# Fitting a Minibinder to an Actinomycete N-acetyltransferase

A tryptophan, set on a strand among tyrosines and arginines, marks the site considered here on an N-acetyltransferase from Actinomycetes. The binder is an 82-residue miniprotein. Nothing here is measured by experiment: both the structures and the effects on binding are computational predictions.

Target sequence: MIATTRTEPWAEGDLELLRRLNAPEMTAHLGGPETEDRLVDRHRRYLAPGAGRMFRVEVDGVPAGSVGYWARSWRGEPVWEVGWGVLPEFQGRGVATAAARAAVGFARAAGERRWARAFPSVDHPASNAVCRRAGFTFLGEVDFEYPPGCPIRCNDWGVEL

Starting binder sequence: MKSIDEIVEEVVKKLKAKGYPPLDDPPFPRNPNKSPPRIKVNEDDTVMLWNPELGVSTYDLEAVKEVAKELGLDLEEVVKRQ

In silico complex, binder last:
């Protein structure tokens, strides 16, 4: 049997998955776990997103992670930004690469922007490897600030849509 | 006197109602445990608007000025309060 990675729209029942993705080992590179109240607010935003979309990633019907795309203006150009997270027990199995490819496909279908971009930290080799494997082109190292006042050094990865 | 978080909520709601799309609209902050300024006017004529319940969004400066004027807000004064 070949394991199947699927992406499904984020749904009301996915808060528990978000709690698991909020574990300390999953969030160290992001400044640690969010409080429960912030996590509930993030779940609500996932259910009613703006211009983009958020998805649950499943492996053989089992919740395994999240992936999405959202609006970004990058150096005066509107782009779709893509991001993902995969639970530890599903890591190293190509799940994040499959999810990232699916999100690029969703962003392409959404239209209106020429680029899908991802901005992993230079210090997070796993995410950079996913970008490479998912067919993103390395476009350079950049200075990022997110949230405002919080500098971070990132790699700029792109797919022309 | 409205809090800055309430001001951000009103501004964002009116921007959306007028059909101004956000330039940046990530569903979560990259550093969730840091408290950014609620309103930041950038050098490239964009405005970041942050509220813990709404997340971070960025809009064109002229759109934010228009909405602020309609709401009777002095954007410069609000930025100074934070």
């Amino acid at each position: 049997m070949i394991a199947t990675t699927r992406t499904e729209p984020w749904a009301e029942g996915d808060l528990e998955l978000l709690r698991r993705l909020n574990a300390p080992e999953m969030t160290a590179h992001l400044g640690g776990p969010e409080t429960e109240d912030r996590l509930v607010d993030r779940h609500r935003r996932y259910l009613a997103p703006g211009a983009g979309r958020m998805f649950r990633v499943e492996v053989d019907g089992v919740p395994a992670g999240s992936v999405g795309y959202w609006a970004r203006s990058w150096r005066g150009e509107p782009v779709w930004e893509v991001g993902w997270g995969v639970l530890p027990e599903f890591q190293g199995r190509g799940v994040a690469t499959a999810a990232a490819r699916a999100a690029v496909g969703f962003a392409r279908a959404a239209g209106e922007r020429r680029w899908a971009r991802a901005f992993p930290s230079v210090d997070h080799p796993a995410s950079n490897a996913v970008c490479r494997r998912a067919g993103f082109t390395f476009l350079g190292e950049v200075d990022f600030e997110y949230p405002p006042g919080c500098p971070i050094r990132c790699n700029d990865w792109g797919v022309e849509l | 006197m409205k809090s800055i978080d309430e001001i951000v909520e009103e501004v964002v709601k009116k921007l959306k109602a007028k059909g101004y799309p956000p330039l940046d609209d990530p569903p979560f902050p990259r550093n969730p445990n840091k408290s950014p300024p609620r309103i930041k006017v950038n050098e490239d004529d964009t405005v970041m608007l942050w509220n813990p319940e709404l997340g971070v969004s960025t809009y064109d400066l002229e759109a934010v000025k228009e909405v602020a004027k309609e709401l009777g807000l002095d954007l410069e004064e609000v930025v100074k309060r934070q």

The binder's first strand pairs with the backbone of target Ala71 and Ser73, beside that tryptophan, Trp70. A long binder loop then passes between the target helix bearing Arg42 and Arg45 and the target segment around Tyr146. Each variant is made from, and compared with, the best design so far, called the template.

## 1. Glutamate 53 to proline

Binder Glu53 lies in a loop and hydrogen-bonds through its backbone to target Arg45. The proline variant is predicted to bind about as effectively as the template. Proline keeps the backbone bond, which may be why the replacement matters little. It is not carried forward.

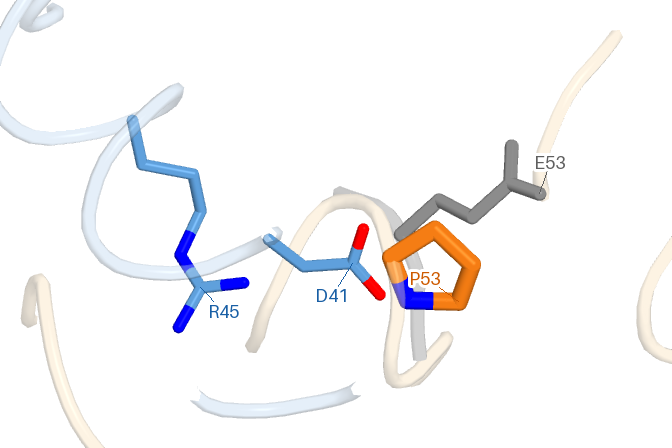
Glutamate 53 to proline, with the old side chain in gray, the new one in orange, and target Asp41 and Arg45 in blue. These views use one predicted model apiece and draw its polar contacts as dashes; the text goes by what most predictions agree on, which may be fewer bonds.

## 2. Asparagine 31 to threonine

In the binder's long loop, Asn31 hydrogen-bonds to the backbone of target Tyr146. Taken on its own, threonine appears to disfavor modelled binding strongly. The variant cannot be placed reliably, so its contacts are unknown; perhaps the shorter, branched side chain cannot reach the same partner. Asn31 stays.

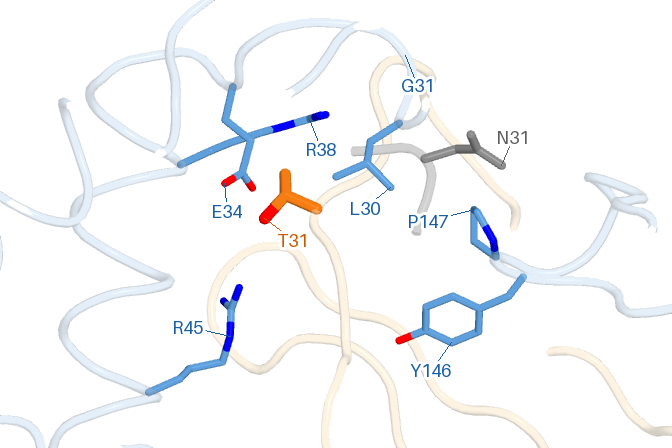
Asparagine 31 to threonine, overlaid on the template's pose, near target Leu30, Tyr146 and Pro147.

## 3. Asparagine 33 to aspartate

Binder Asn33, in the same loop, hydrogen-bonds to the backbone of target Gly31 and Pro33. Assessed against the target, the aspartate variant shows a loss in predicted affinity and is set aside. No dependable arrangement of the complex emerges. A plausible cause is that aspartate, though similar in shape, cannot donate a hydrogen bond to a backbone carbonyl.

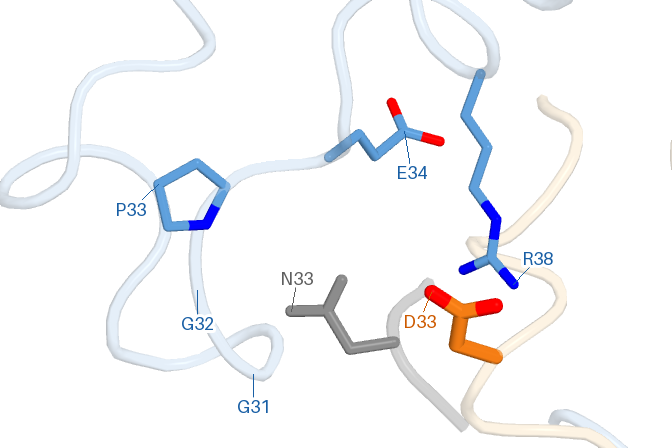
Asparagine 33 to aspartate, overlaid on the template's pose, beside target Gly31, Gly32 and Pro33.

## 4. Asparagine 33 to threonine

The same binder asparagine, with its bonds to target Gly31 and Pro33, now becomes threonine. Were the binder to adopt this replacement, the expected result would be a large loss of binding. Its placement is again uncertain. Threonine can donate a hydrogen bond but is shorter, so both variants suggest a need for the amide's donor group at the amide's reach. Asn33 stays.

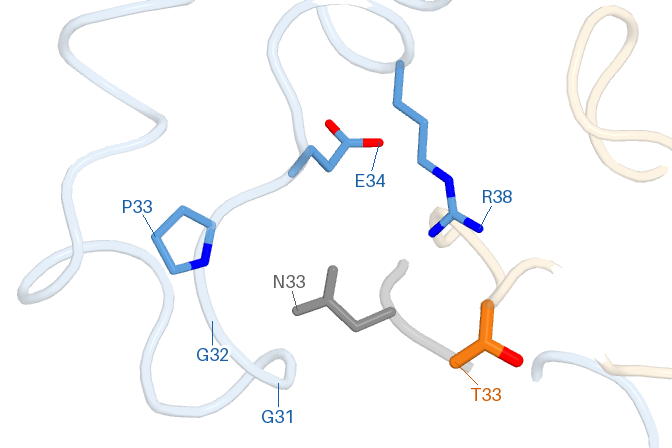
Asparagine 33 to threonine, overlaid on the template's pose, beside target Gly31, Pro33 and Glu34.

## 5. Leucine 54 to phenylalanine

Leu54, on the binder's fourth strand, only grazes target Arg45. Computed binding by the phenylalanine variant resembles that of the template. The ring makes equally little contact, so its extra bulk probably buries little target surface. The template is unchanged.

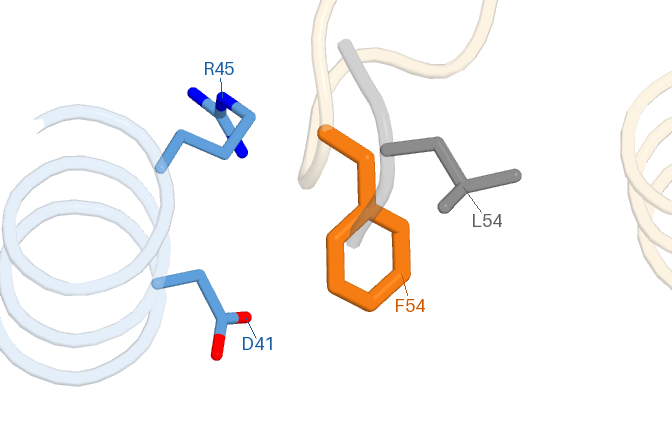
Leucine 54 to phenylalanine, with target Asp41 and Arg45.

## 6. Proline 26 to aspartate

Pro26 ends the binder's first strand and rests against target Trp70 and Tyr146. The aspartate variant is predicted to be a stronger binder, and it becomes the template. Asp26 still touches both rings, hydrogen-bonds to Trp70 and forms a salt bridge with target Arg72. These polar additions seem to outweigh the nearby negative charge of target Glu81. A tryptophan offers an NH donor as well as a hydrophobic face.

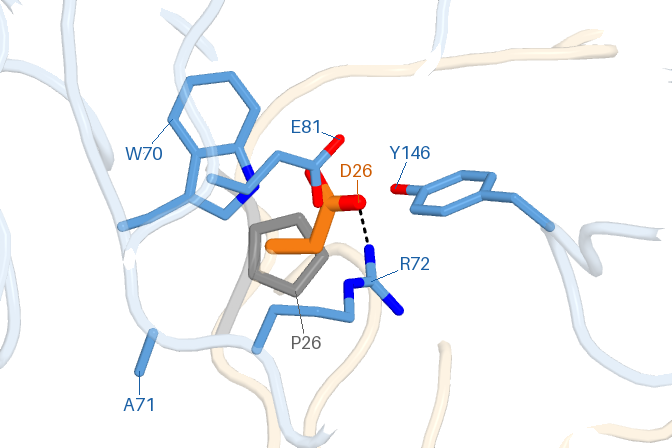
Proline 26 to aspartate, among target Trp70, Arg72, Glu81 and Tyr146.

## 7. Proline 32 to alanine

Binder Pro32, in the long loop, touches target Gly31 and Glu34, while its backbone hydrogen-bonds to target Arg38. By itself, alanine appears to disfavor binding in the model. The backbone bond survives but the packing does not, suggesting that the ring contributes surface, and perhaps loop stiffness. Pro32 is retained.

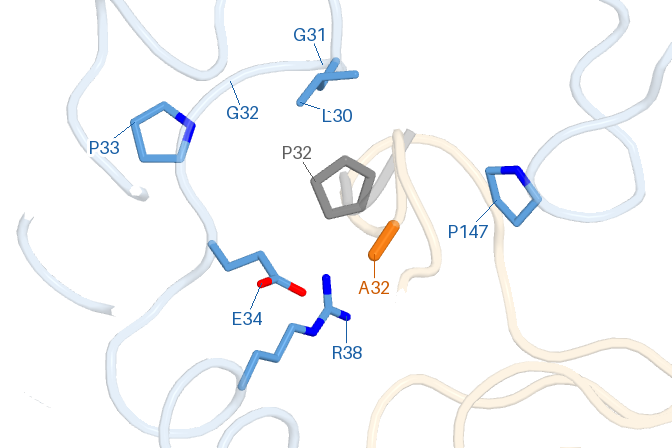
Proline 32 to alanine, with target Gly31, Glu34 and Arg38.

## 8. Glutamate 53 to arginine

In the current template, binder Glu53 lies against target Asp41 and keeps its backbone bond to target Arg45. The arginine variant shows a large gain in predicted affinity and becomes the template. Arg53 preserves that bond and forms a salt bridge with Asp41, despite the positive charge of target Arg44 nearby. Since removing the acid with proline made little difference in the earlier template, the benefit probably comes from adding the complementary charge.

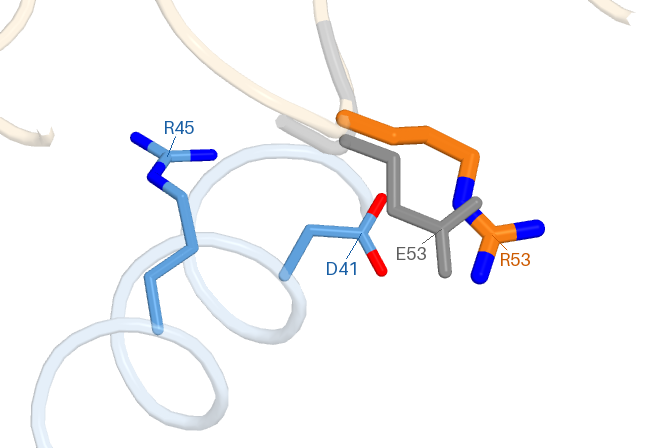
Glutamate 53 to arginine, with target Asp41 and Arg45.

## 9. Proline 37 to alanine and proline 52 to glutamine

Both prolines occupy binder loops: Pro37 brushes target Pro148, and Pro52 rests on target Arg38. Were the binder to take both replacements, a large loss of binding would be expected. Ala37 has no persistent contact, Gln52 still meets Arg38, and the binder's first strand loses some interactions with target Arg72 and Ser73. The prolines may hold the loops in shape, but their effects cannot be separated here. Both stay.

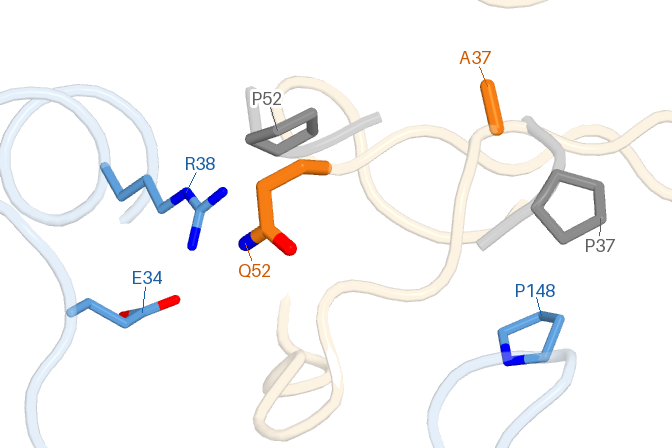
Proline 52 to glutamine and proline 37 to alanine, with target Glu34, Arg38 and Pro148.

## 10. Proline 29 to valine and serine 35 to valine

In the binder's long loop, Pro29 touches target Glu34 and Arg42, whereas Ser35 has no lasting partner. Predicted binding by the double variant surpasses that of the template, and both valines are carried forward. Val29 leans on target Arg45 and hydrogen-bonds through its backbone to Arg42. Val35 settles against target Pro147 and Cys150, a nonpolar patch that should suit it. Either replacement, or both, could supply the gain.

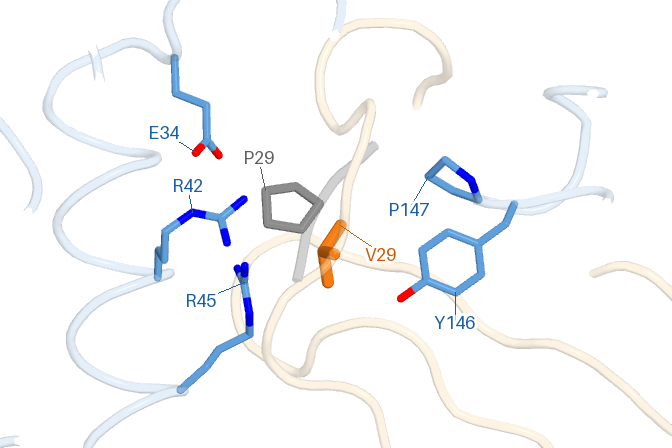
Proline 29 to valine, with target Glu34, Arg42 and Arg45.

## 11. Phenylalanine 28 to asparagine and lysine 40 to asparagine

Binder Phe28 reaches from the long loop into a pocket of target Met54, Trp70, Gly83 and Trp84. Lys40, on the binder's second strand, forms a salt bridge with target Glu145 and touches target Pro148. This variant is predicted to be a much weaker binder and is dropped. Asn28 hydrogen-bonds to target Arg42 and Tyr46 but leaves Met54, Gly83 and Trp84 untouched, while Asn40 loses the salt bridge. The new polar bonds apparently cannot repay what is lost.

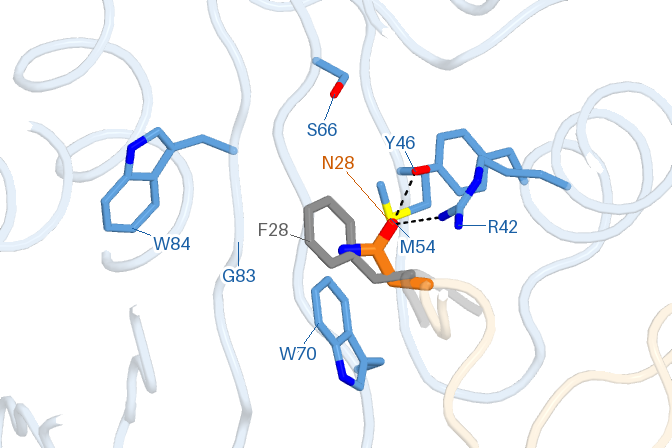
Phenylalanine 28 to asparagine, among target Tyr46, Met54, Trp70 and Trp84.

## 12. Arginine 30 to proline

Binder Arg30 extends from the long loop along target Phe144 and Tyr146 and hydrogen-bonds to the backbone of target Phe119. Taken alone, proline appears to disfavor computed binding. It touches target Leu30, Tyr146 and Pro147, but neither Phe119 nor Phe144, probably because those require a long side chain with a polar tip. Arg30 remains.

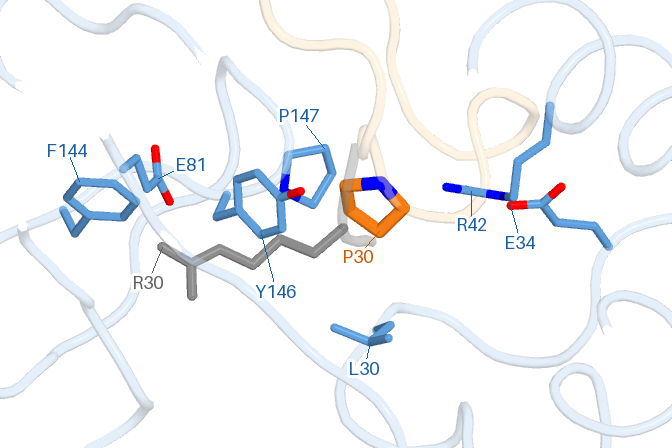
Arginine 30 to proline, with target Leu30, Phe144, Tyr146 and Pro147.

## 13. Lysine 40 to asparagine

Binder Lys40, the partner of target Glu145 and Pro148, is now replaced alone. The variant shows essentially no change in predicted affinity, and the template stands. Asn40 touches Pro148 without a salt bridge, so that bridge seems dispensable. The loss in variant 11 therefore probably stems mainly from replacing binder Phe28.

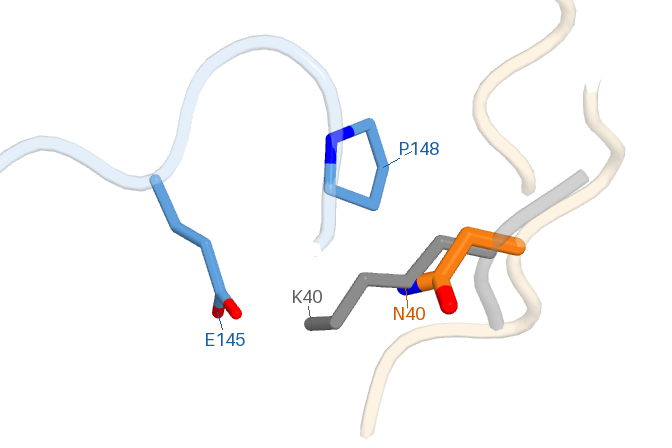
Lysine 40 to asparagine, with target Glu145 and Pro148.

## 14. Arginine 30 to valine and glycine 55 to glutamine

Binder Arg30 engages target Phe119, Phe144 and Tyr146, while Gly55, on the binder's fourth strand, scarcely meets target Arg45. Adopting both replacements would bring a large predicted loss of binding, so neither is kept. Gln55 lies against Arg45, but Val30 merely skims target Glu34, Tyr146 and Pro147. This agrees with a need for reach at position 30, although the glycine replacement may also contribute.

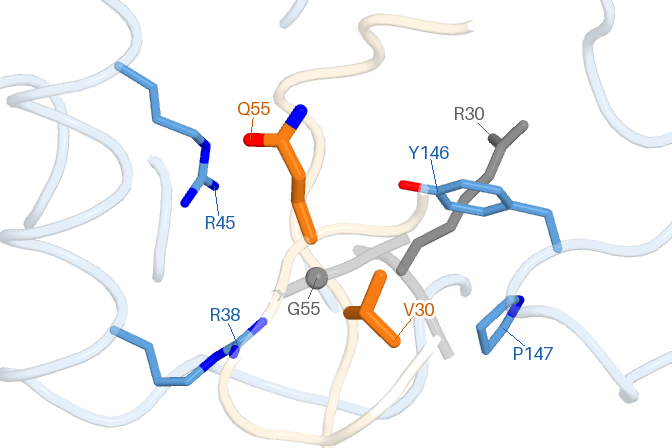
Arginine 30 to valine and glycine 55 to glutamine, with the template overlaid on the new pose, near target Arg45, Tyr146 and Pro147.

## 15. Aspartate 24 to glutamate and proline 52 to valine

Asp24, on the binder's first strand, forms a salt bridge with target Arg72 and hydrogen-bonds to the backbone of target Ser73. Binder Pro52 contacts target Arg38 and Asp41, with a backbone bond to Arg45 of the same helix. Modelled binding by this variant trails far behind that of the template, which is retained. Glu24 keeps the Ser73 bond but lacks the salt bridge, and Val52 loses contact with Asp41. This comparison alone cannot apportion the loss.

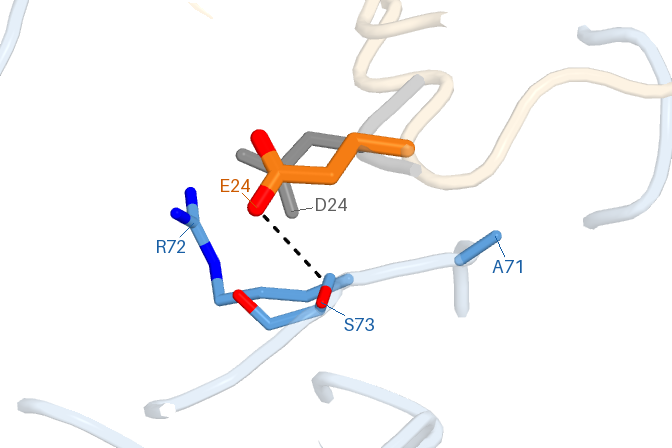
Aspartate 24 to glutamate, with target Ala71, Arg72 and Ser73.

## 16. Leucine 23 to tyrosine

Leu23, on the binder's first strand, pairs backbone to backbone with target Ser73. On its own, tyrosine appears to disfavor predicted binding strongly, and Leu23 stays. The backbone bond persists, although neighboring binder Asp24 loses its hold on target Arg72. The larger ring may disturb the strand, but its own contacts do not explain the result.

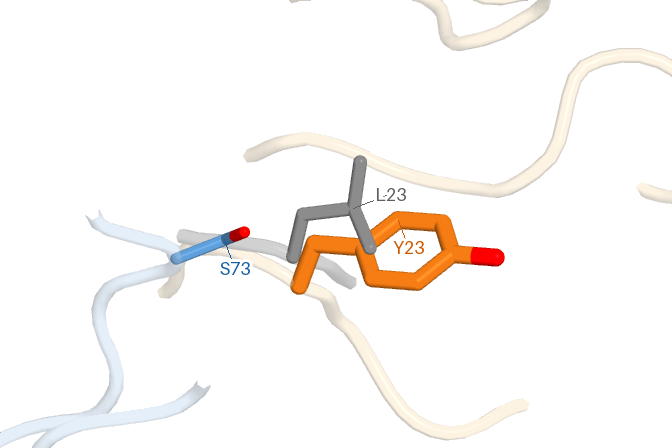
Leucine 23 to tyrosine, with target Ser73.

## 17. Aspartate 24 to glutamate

Binder Asp24, bonded to target Arg72 and Ser73, is now replaced alone. Against the target, the variant shows about the same computed affinity and is not adopted. Glu24 keeps both the salt bridge and the hydrogen bond, though binder Leu23 loses its bond to Ser73. Either acid seems to serve, which points to the valine at 52, alone or combined with Glu24, as the difficulty in variant 15.

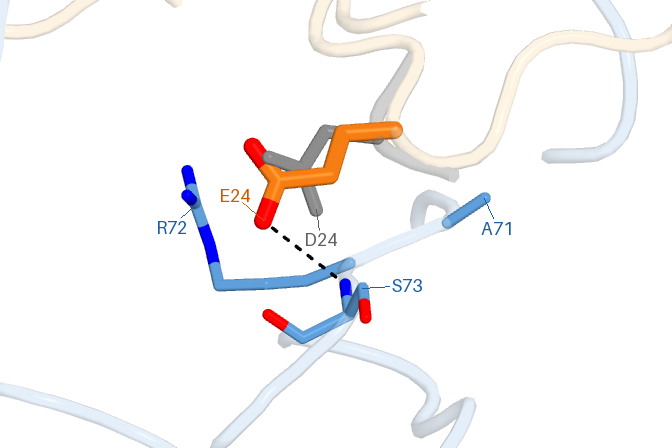
Aspartate 24 to glutamate, beside target Ala71, Arg72 and Ser73.

## 18. Phenylalanine 28 to leucine and valine 35 to leucine

Binder Phe28 occupies the pocket lined by target Trp70 and Trp84, and binder Val35 covers target Pro147 and Cys150. The double variant is predicted to be a far weaker binder and is discarded. Leu28 still touches target Met54 and Trp70 but no longer Gly83 or Trp84, while Leu35 makes only glancing contacts. The binder shifts, and its Asp26 loses the hydrogen bond to Trp70. Shape seems to matter beyond hydrophobicity, though neither replacement is isolated.

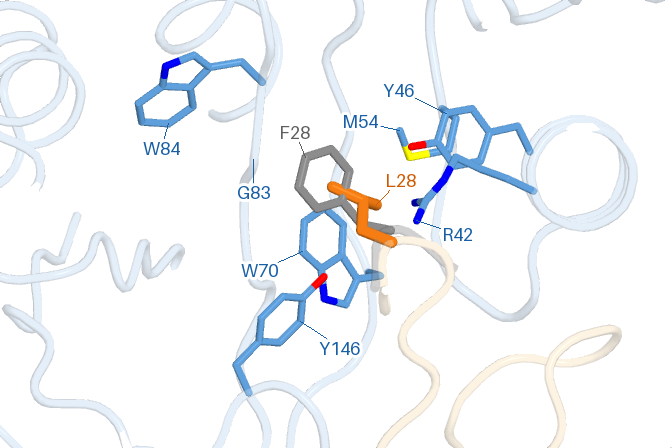
Phenylalanine 28 to leucine, among target Met54, Trp70, Gly83 and Trp84.

## The final design and what the target favors

The best design is variant 10, predicted to bind far better than the start. It carries proline 26 to aspartate, proline 29 to valine, serine 35 to valine and glutamate 53 to arginine.

Final binder sequence: MKSIDEIVEEVVKKLKAKGYPPLDDDPFVRNPNKVPPRIKVNEDDTVMLWNPRLGVSTYDLEAVKEVAKELGLDLEEVVKRQ

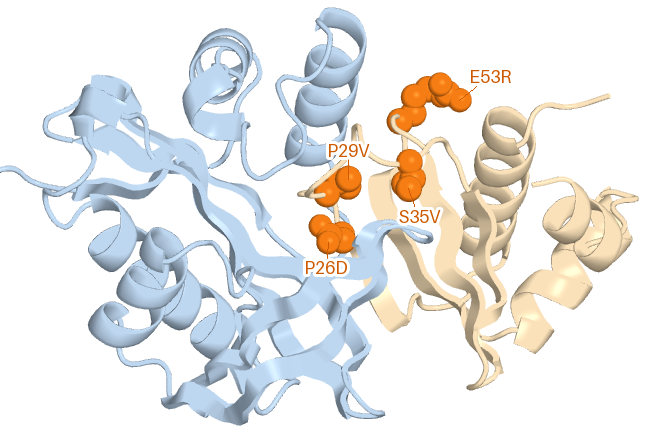
The final complex, with the target in pale blue, the binder in pale orange, and side chains that differ from the start as orange spheres.

The predictions favor a binder strand paired with target Ala71 and Ser73, carrying either acid at 24 for target Arg72 and aspartate at 26 for Arg72 and Trp70. In the binder's long loop, they favor phenylalanine at 28 to fill the tryptophan-lined pocket, a long hydrogen-bond donor such as arginine at 30, proline at 32, and asparagines at 31 and 33. Valines at 29 and 35 are favored as a pair. Binder position 53 does best with arginine facing target Asp41, although the final model shows contact there without the salt bridge.

Binder positions 40 and 54 tolerate the replacements tried. The predictions argue against tyrosine at 23, shortening the side chain at 30, or exchanging the loop asparagines. Less directly, because the evidence comes from paired replacements, they also discourage a smaller side chain at 28 and removal of the prolines at 37 and 52.